# A nanobody against 50S ribosomal protein L7

This site on 50S ribosomal protein L7, from an Acholeplasmataceae bacterium, posed a mixed chemical problem. A loop offered exposed backbone and an acidic side chain, while nonpolar residues lay close by. A binder had to cover the greasy surface without stranding polar groups. All structures and binding outcomes here were computed, and none was measured.

Target sequence: MNRSKVLGYLGLARRANRLIAGSDAALWALSQGKARLVFIASDAARNTVNKFANKCHASNVPMINEYSSEELSKAIGKTLCKVLTVTDRGFSQAILGQLNGGIK

Starting nanobody: QVQLVESGGGLVQAGDSLTLSCAASGRTSSIKATGWFRQHPGKEREFVASIYWSLGLLYYADSVKGRFTISRDDVKNMVYLQMNSLKPEDTAVYYCAAHDVNLLSWRPEHYDYWGQGTQVTVSS

Numbering is sequential along each chain, with no antibody scheme. All mutations were in the binder, and each trial was made on, and compared with, the best design so far.

In the starting model, the binder's CDR3 hydrogen-bonded to the backbone of target Met63 and Asn65. CDR2 lay against target Pro62, Leu96 and Leu99, and CDR1 touched target His57.

## The target's central loop and nearby leucines

In trial 1, Leu104Ile + Arg107Asn lowered predicted affinity. Binder Leu104 had packed against target Pro62 and Ile64, while Arg107 had formed a salt bridge with target Glu66. The variant could not be placed reliably, and the pair was dropped.

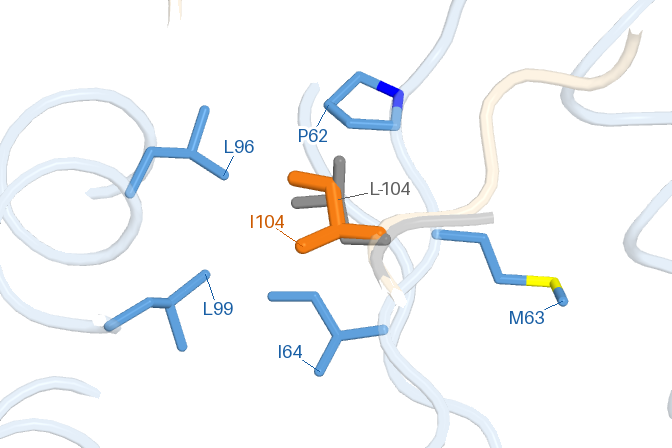
Leu104Ile near target Pro62, Met63 and Ile64, with the old side chain gray, the new one orange and target residues blue. In every panel, a dashed line is a polar contact in that particular model; the description keeps to bonds found in a majority of the models.

Trial 2 made Leu104Ile alone, and the modelled interface improved. Isoleucine kept the backbone bond to target Met63 and the contact with Pro62, trading Ile64 for Leu99, while binder Ser105 gained a hydrogen bond to target Glu66. Its shape apparently suited this nonpolar patch, which pointed to Arg107Asn as the earlier liability. Ile104 was carried forward.

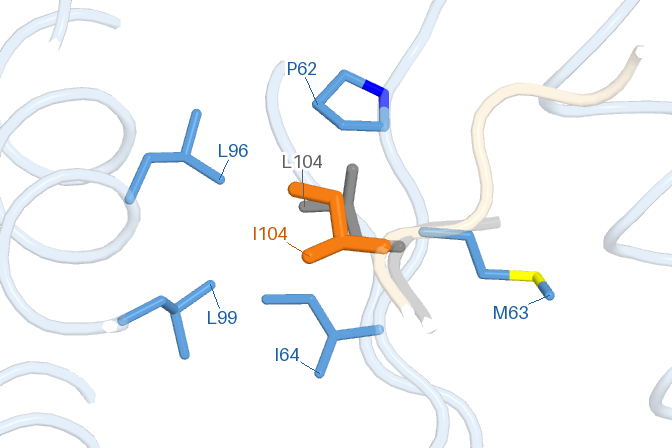
Leu104Ile near target Pro62, Ile64 and Leu99.

With Leu58Glu + Ser105Asn, trial 3 was predicted to bind far more weakly. Binder Leu58 had only grazed target Asn100, whereas Ser105 had bonded to target Glu66. No dependable pose emerged to separate their effects, and neither was kept.

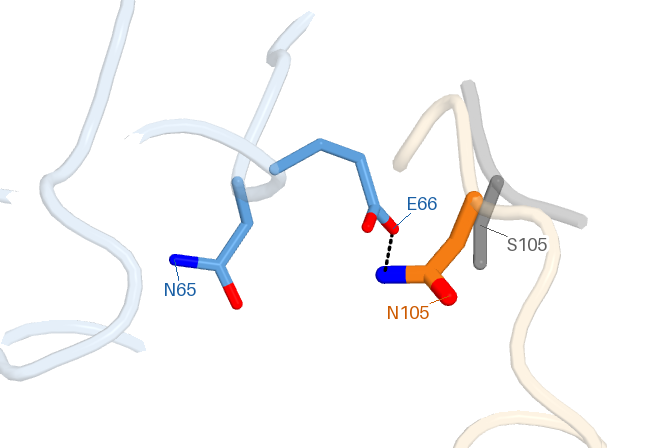
Ser105Asn near target Asn65 and Glu66.

Tyr59Gln + Ile104Met, in trial 4, made the modelled interaction much weaker. Binder Tyr59 had bonded to the backbone of target Leu96, and both replaced residues had rested on target Leu99. More flexible side chains may have covered that leucine poorly, but the discarded variant's placement was uncertain.

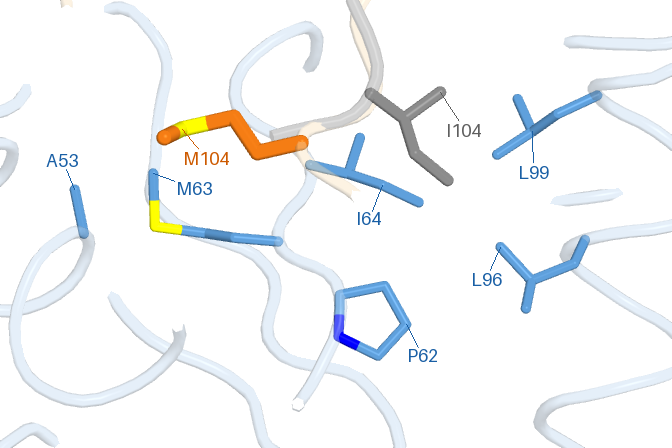
Ile104Met near target Pro62, Ile64 and Leu99.

## Target His57 and Glu66

Asp100Ile left predicted affinity about the same in trial 5. Binder Asp100 had bonded to target His57 through its backbone, whereas isoleucine hardly reached that residue. The side chain seemed to matter little, and aspartate stayed.

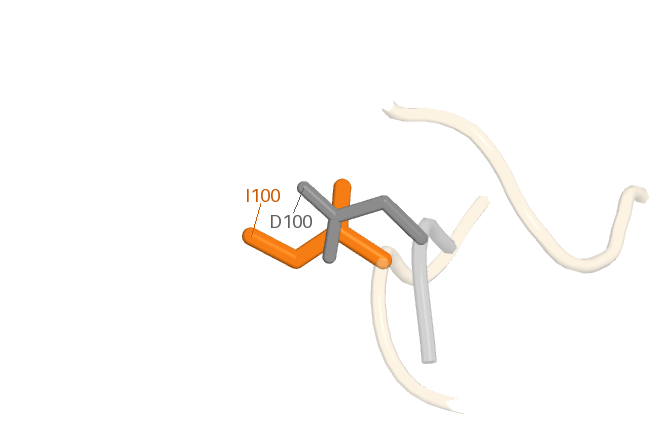
Asp100Ile, with no target residue close enough to be drawn.

Trial 6 introduced Trp106Arg, and the modelled interface deteriorated sharply. The binder's tryptophan had lain across target Glu66 and Leu99, and the variant had no reliable pose. In this setting, a charge complementary to the glutamate apparently could not replace the broad ring, so tryptophan remained.

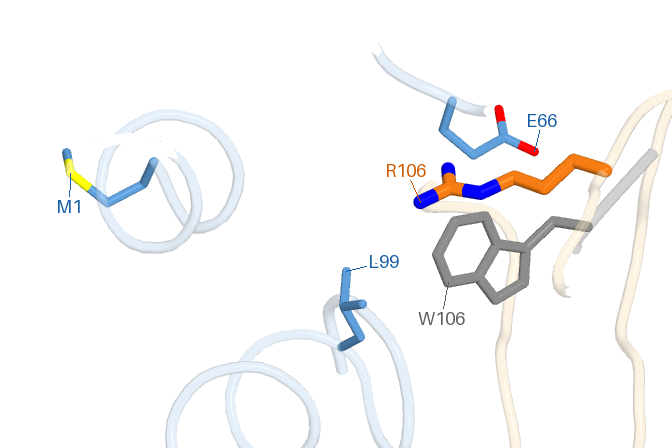
Trp106Arg near target Met1, Glu66 and Leu99.

Lys32Ser + His110Asn was predicted to bind more tightly in trial 7. Binder Ser32 hydrogen-bonded to target His57, where lysine had only packed. Binder Asn110, like the histidine, skimmed target Asn65 and Glu66, and it also brushed Arg46. Small neutral side chains may have suited these polar edges, though neither was tested alone. Both were kept.

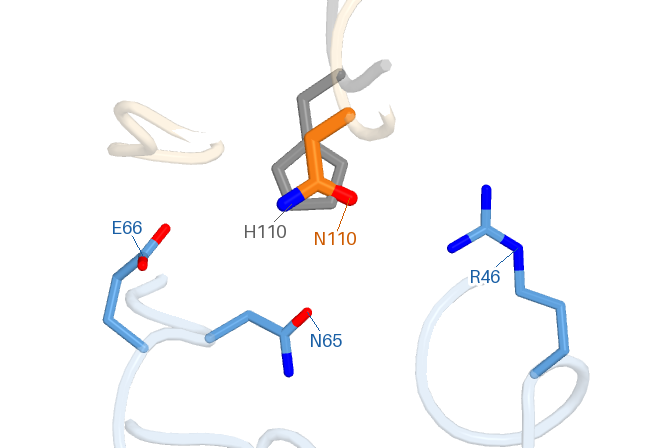
His110Asn near target Arg46, Asn65 and Glu66.

In trial 8, Arg107Leu gave much lower predicted affinity. The binder's arginine had bonded to the backbone and side chain of target Asn65 and paired with Glu66. Leucine, with neither charge nor side-chain donors, scarcely touched the glutamate and was rejected.

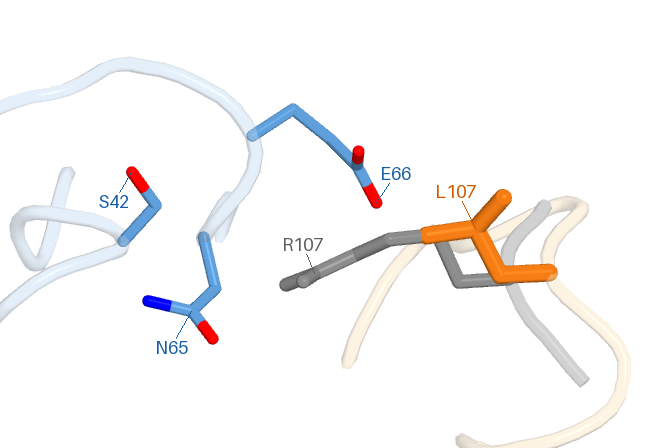
Arg107Leu near target Ser42, Asn65 and Glu66.

## Around target Pro62 and Met63

The Leu55Ile + Ile104Val variant of trial 9 was predicted to bind far worse. Binder residue 55 kept target Pro62 but lost Asn60, and Val104 retained the backbone bond to target Met63. These modest changes did not explain so large a loss, and both were dropped.

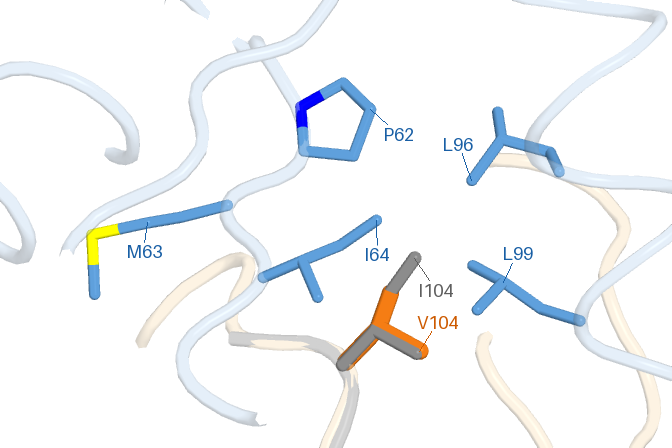
Ile104Val near target Pro62, Met63 and Ile64.

Trial 10 combined Tyr59Glu + Leu103Ile, and the modelled interaction got weaker. Binder Glu59 bonded to the backbone of target Asn100 instead of Leu96, and binder Ile103 kept target Met63 and Asn65 but lost Ile64. A charge beside target Leu99 may have been costly, although the effects were not separable. Neither was retained.

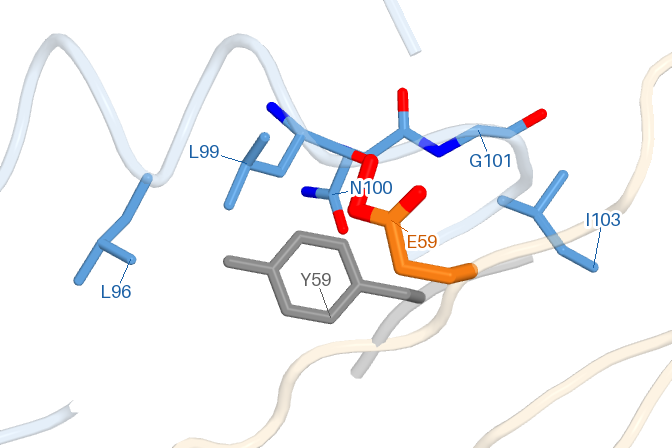
Tyr59Glu near target Leu96, Leu99 and Asn100.

For Leu103Ile + Ile104Thr + Asn110Ser, in trial 11, predicted affinity fell steeply. No trustworthy pose was found. Threonine would have brought a hydroxyl to the nonpolar patch around target Pro62, a plausible but unisolated cause. The set was discarded.

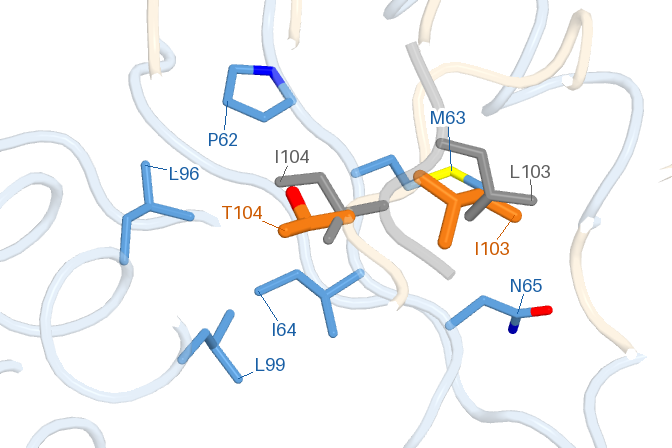
Ile104Thr and Leu103Ile near target Pro62, Met63, Ile64 and Asn65.

Asn102Tyr was predicted to bind more weakly in trial 12. Tyrosine kept the backbone bond to target Met63, but lost the contact with His57 and packed against Asn60 and Val61 without hydrogen-bonding to them. Binder Ser32 and Ser54 also lost hydrogen bonds. The ring was perhaps too bulky, and it was not adopted.

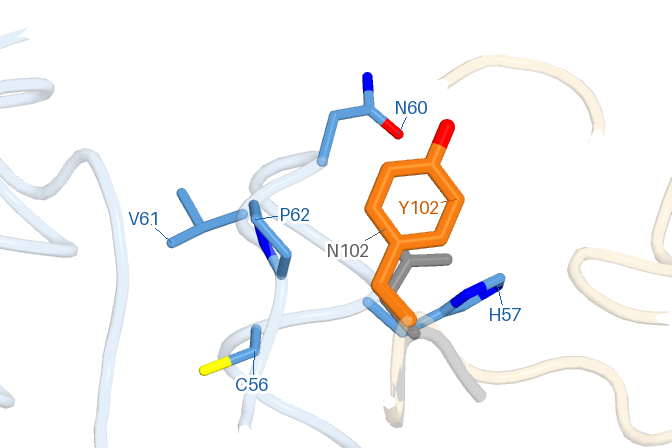
Asn102Tyr near target His57, Asn60 and Val61.

In trial 13, Asn102Leu + Leu103Ile + Trp106Arg strengthened the modelled interaction. The pose shifted, and binder Leu102 packed on target Pro62 while its backbone bonded to His57 and Met63. Binder Ile103 stayed against target Met63 and Asn65. Binder Arg106 kept target Glu66 but gave up Leu99, which binder Leu57 now covered. That rearrangement may explain why an arginine that had been harmful alone was tolerated. All three were carried forward.

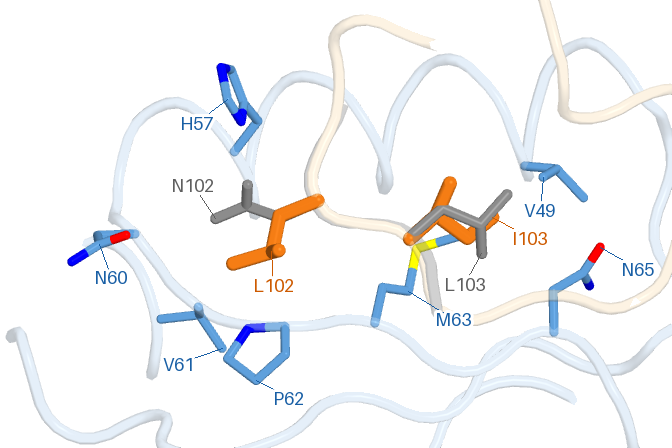
Asn102Leu and Leu103Ile near target His57, Pro62, Met63 and Asn65.

## The flanks at target Ser42, Arg46 and Leu99

Arg107Tyr, in trial 14, made the modelled interface deteriorate badly. Despite lying near the like charge of target Arg46, the binder's arginine had bonded to target Asn65 and the backbone of Ser42. Tyrosine merely packed on Ser42. Arginine stayed, its value apparently resting on hydrogen bonding even without the earlier salt bridge.

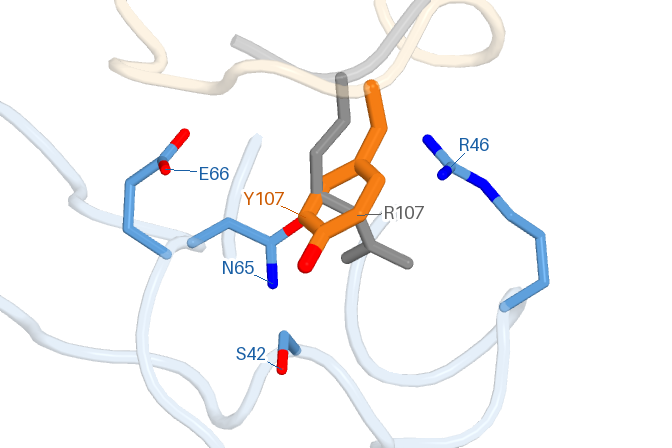
Arg107Tyr near target Ser42, Arg46 and Asn65.

Predicted affinity rose with Tyr59Leu in trial 15. In the shifted pose, binder Tyr59 had packed on target Met1 and Leu99 without its former hydrogen bond. Leucine touched only Leu99, suggesting that a compact nonpolar side chain now fitted better. It was kept.

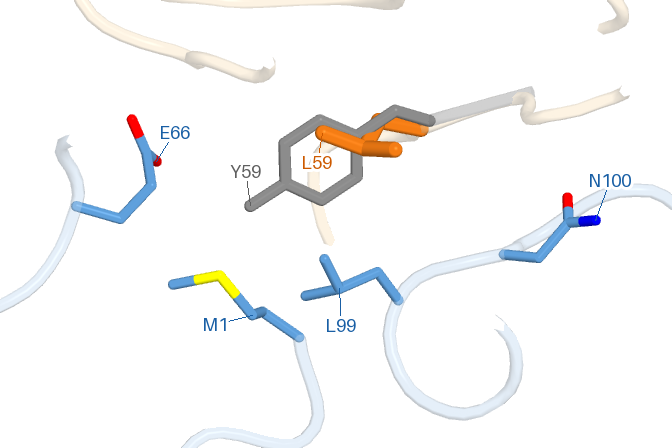
Tyr59Leu near target Met1 and Leu99.

Trial 16, Ser32Asn + Leu59Tyr + Leu102Ile, was predicted to bind much worse. Binder residue 32 remained marginal to target His57, the restored tyrosine met target Met1 instead of Leu99, and binder Ile102 lost the backbone bond to target His57. The reversion probably contributed, given the previous trial. None was retained.

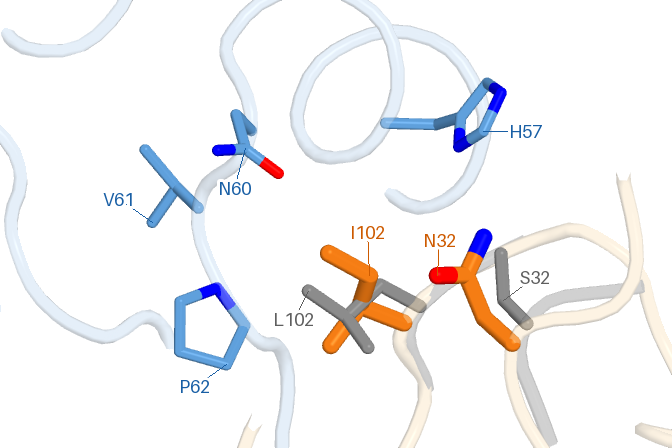
Leu102Ile and Ser32Asn near target His57, Asn60 and Pro62.

With Leu57Trp + Leu102Asn + Arg107Lys, the modelled interaction weakened greatly in trial 17. The replaced leucines had packed on target Leu99 and Pro62, respectively, and lysine could not be expected to reproduce arginine's spread of hydrogen bonds. Without a credible pose the cause stayed unresolved, and the set was dropped.

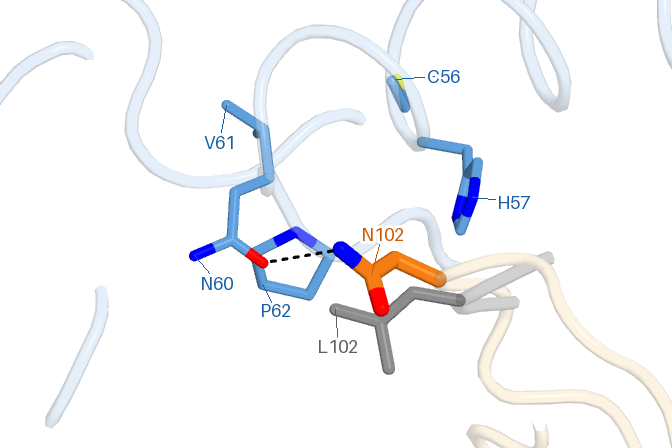
Leu102Asn near target His57, Asn60 and Pro62.

His99Gln was predicted to bind better in trial 18. Neither side chain steadily touched the target, so the effect was presumably indirect, perhaps through CDR3's shape. Binder Ile104 and Ser105 gained bonds to the backbone of target Asn65, while binder Leu102 lost its contacts with target His57, Pro62 and Met63. Gln99 was carried forward.

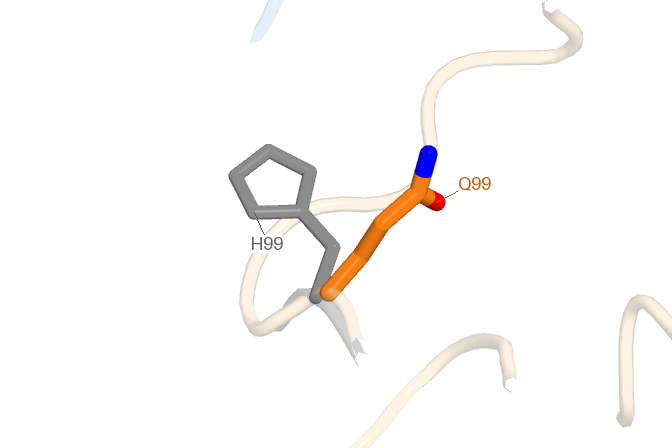
His99Gln, with no target residue near enough to be drawn.

In trial 19, Leu59Tyr + Asn110His gave lower predicted affinity. Binder Tyr59 added a hydrogen bond to target Glu66, and binder Arg106 gained a salt bridge there. Binder His110 kept the bond to target Asn65 but lost asparagine's bond to Arg46. That loss or a poorer tyrosine fit may have outweighed the gains, and both mutations were discarded.

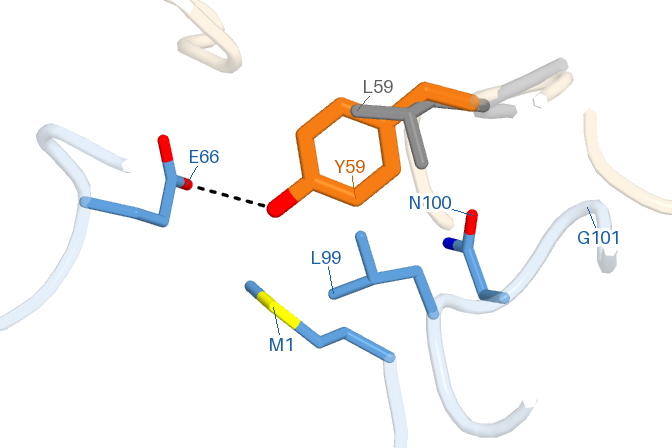
Leu59Tyr near target Glu66, Leu99 and Asn100.

## What this target asks of a binder

The best design overall came from trial 18 and was predicted to bind far more tightly than the start, with a confidently modelled interface. It carried Lys32Ser + Tyr59Leu + His99Gln + Asn102Leu + Leu103Ile + Leu104Ile + Trp106Arg + His110Asn.

Final sequence: QVQLVESGGGLVQAGDSLTLSCAASGRTSSISATGWFRQHPGKEREFVASIYWSLGLLLYADSVKGRFTISRDDVKNMVYLQMNSLKPEDTAVYYCAAQDVLIISRRPENYDYWGQGTQVTVSS

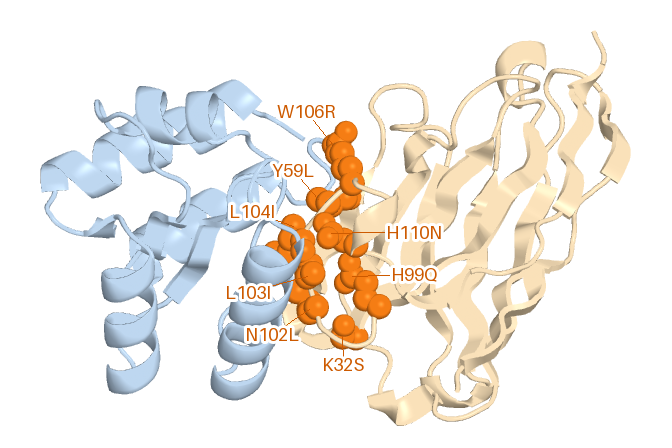
The final complex, with the target pale blue, the binder pale orange and side chains that differ from the start as orange spheres.

The predictions favored a CDR3 paired with the backbone of target Met63 and Asn65, with isoleucine at binder position 104 against target Ile64. Aliphatic side chains surrounded this pairing: binder Val101 and Ile103 on target Ala53, Leu55 on target Pro62, and Leu57 and Leu59 on target Leu99. On the polar flank, they favored binder Arg107 bonding to target Ser42 and Asn65, with a small neutral partner such as Asn110 for target Arg46.

The clearest predicted liability was replacing binder Arg107, since every variant that did so fared worse. Tyrosine at binder position 102 was also disfavored, as was Arg106 without accompanying changes. Met, Val or Thr at 104 and Gln or Glu at 59 appeared only in losing combinations, so they were suspect without being individually implicated.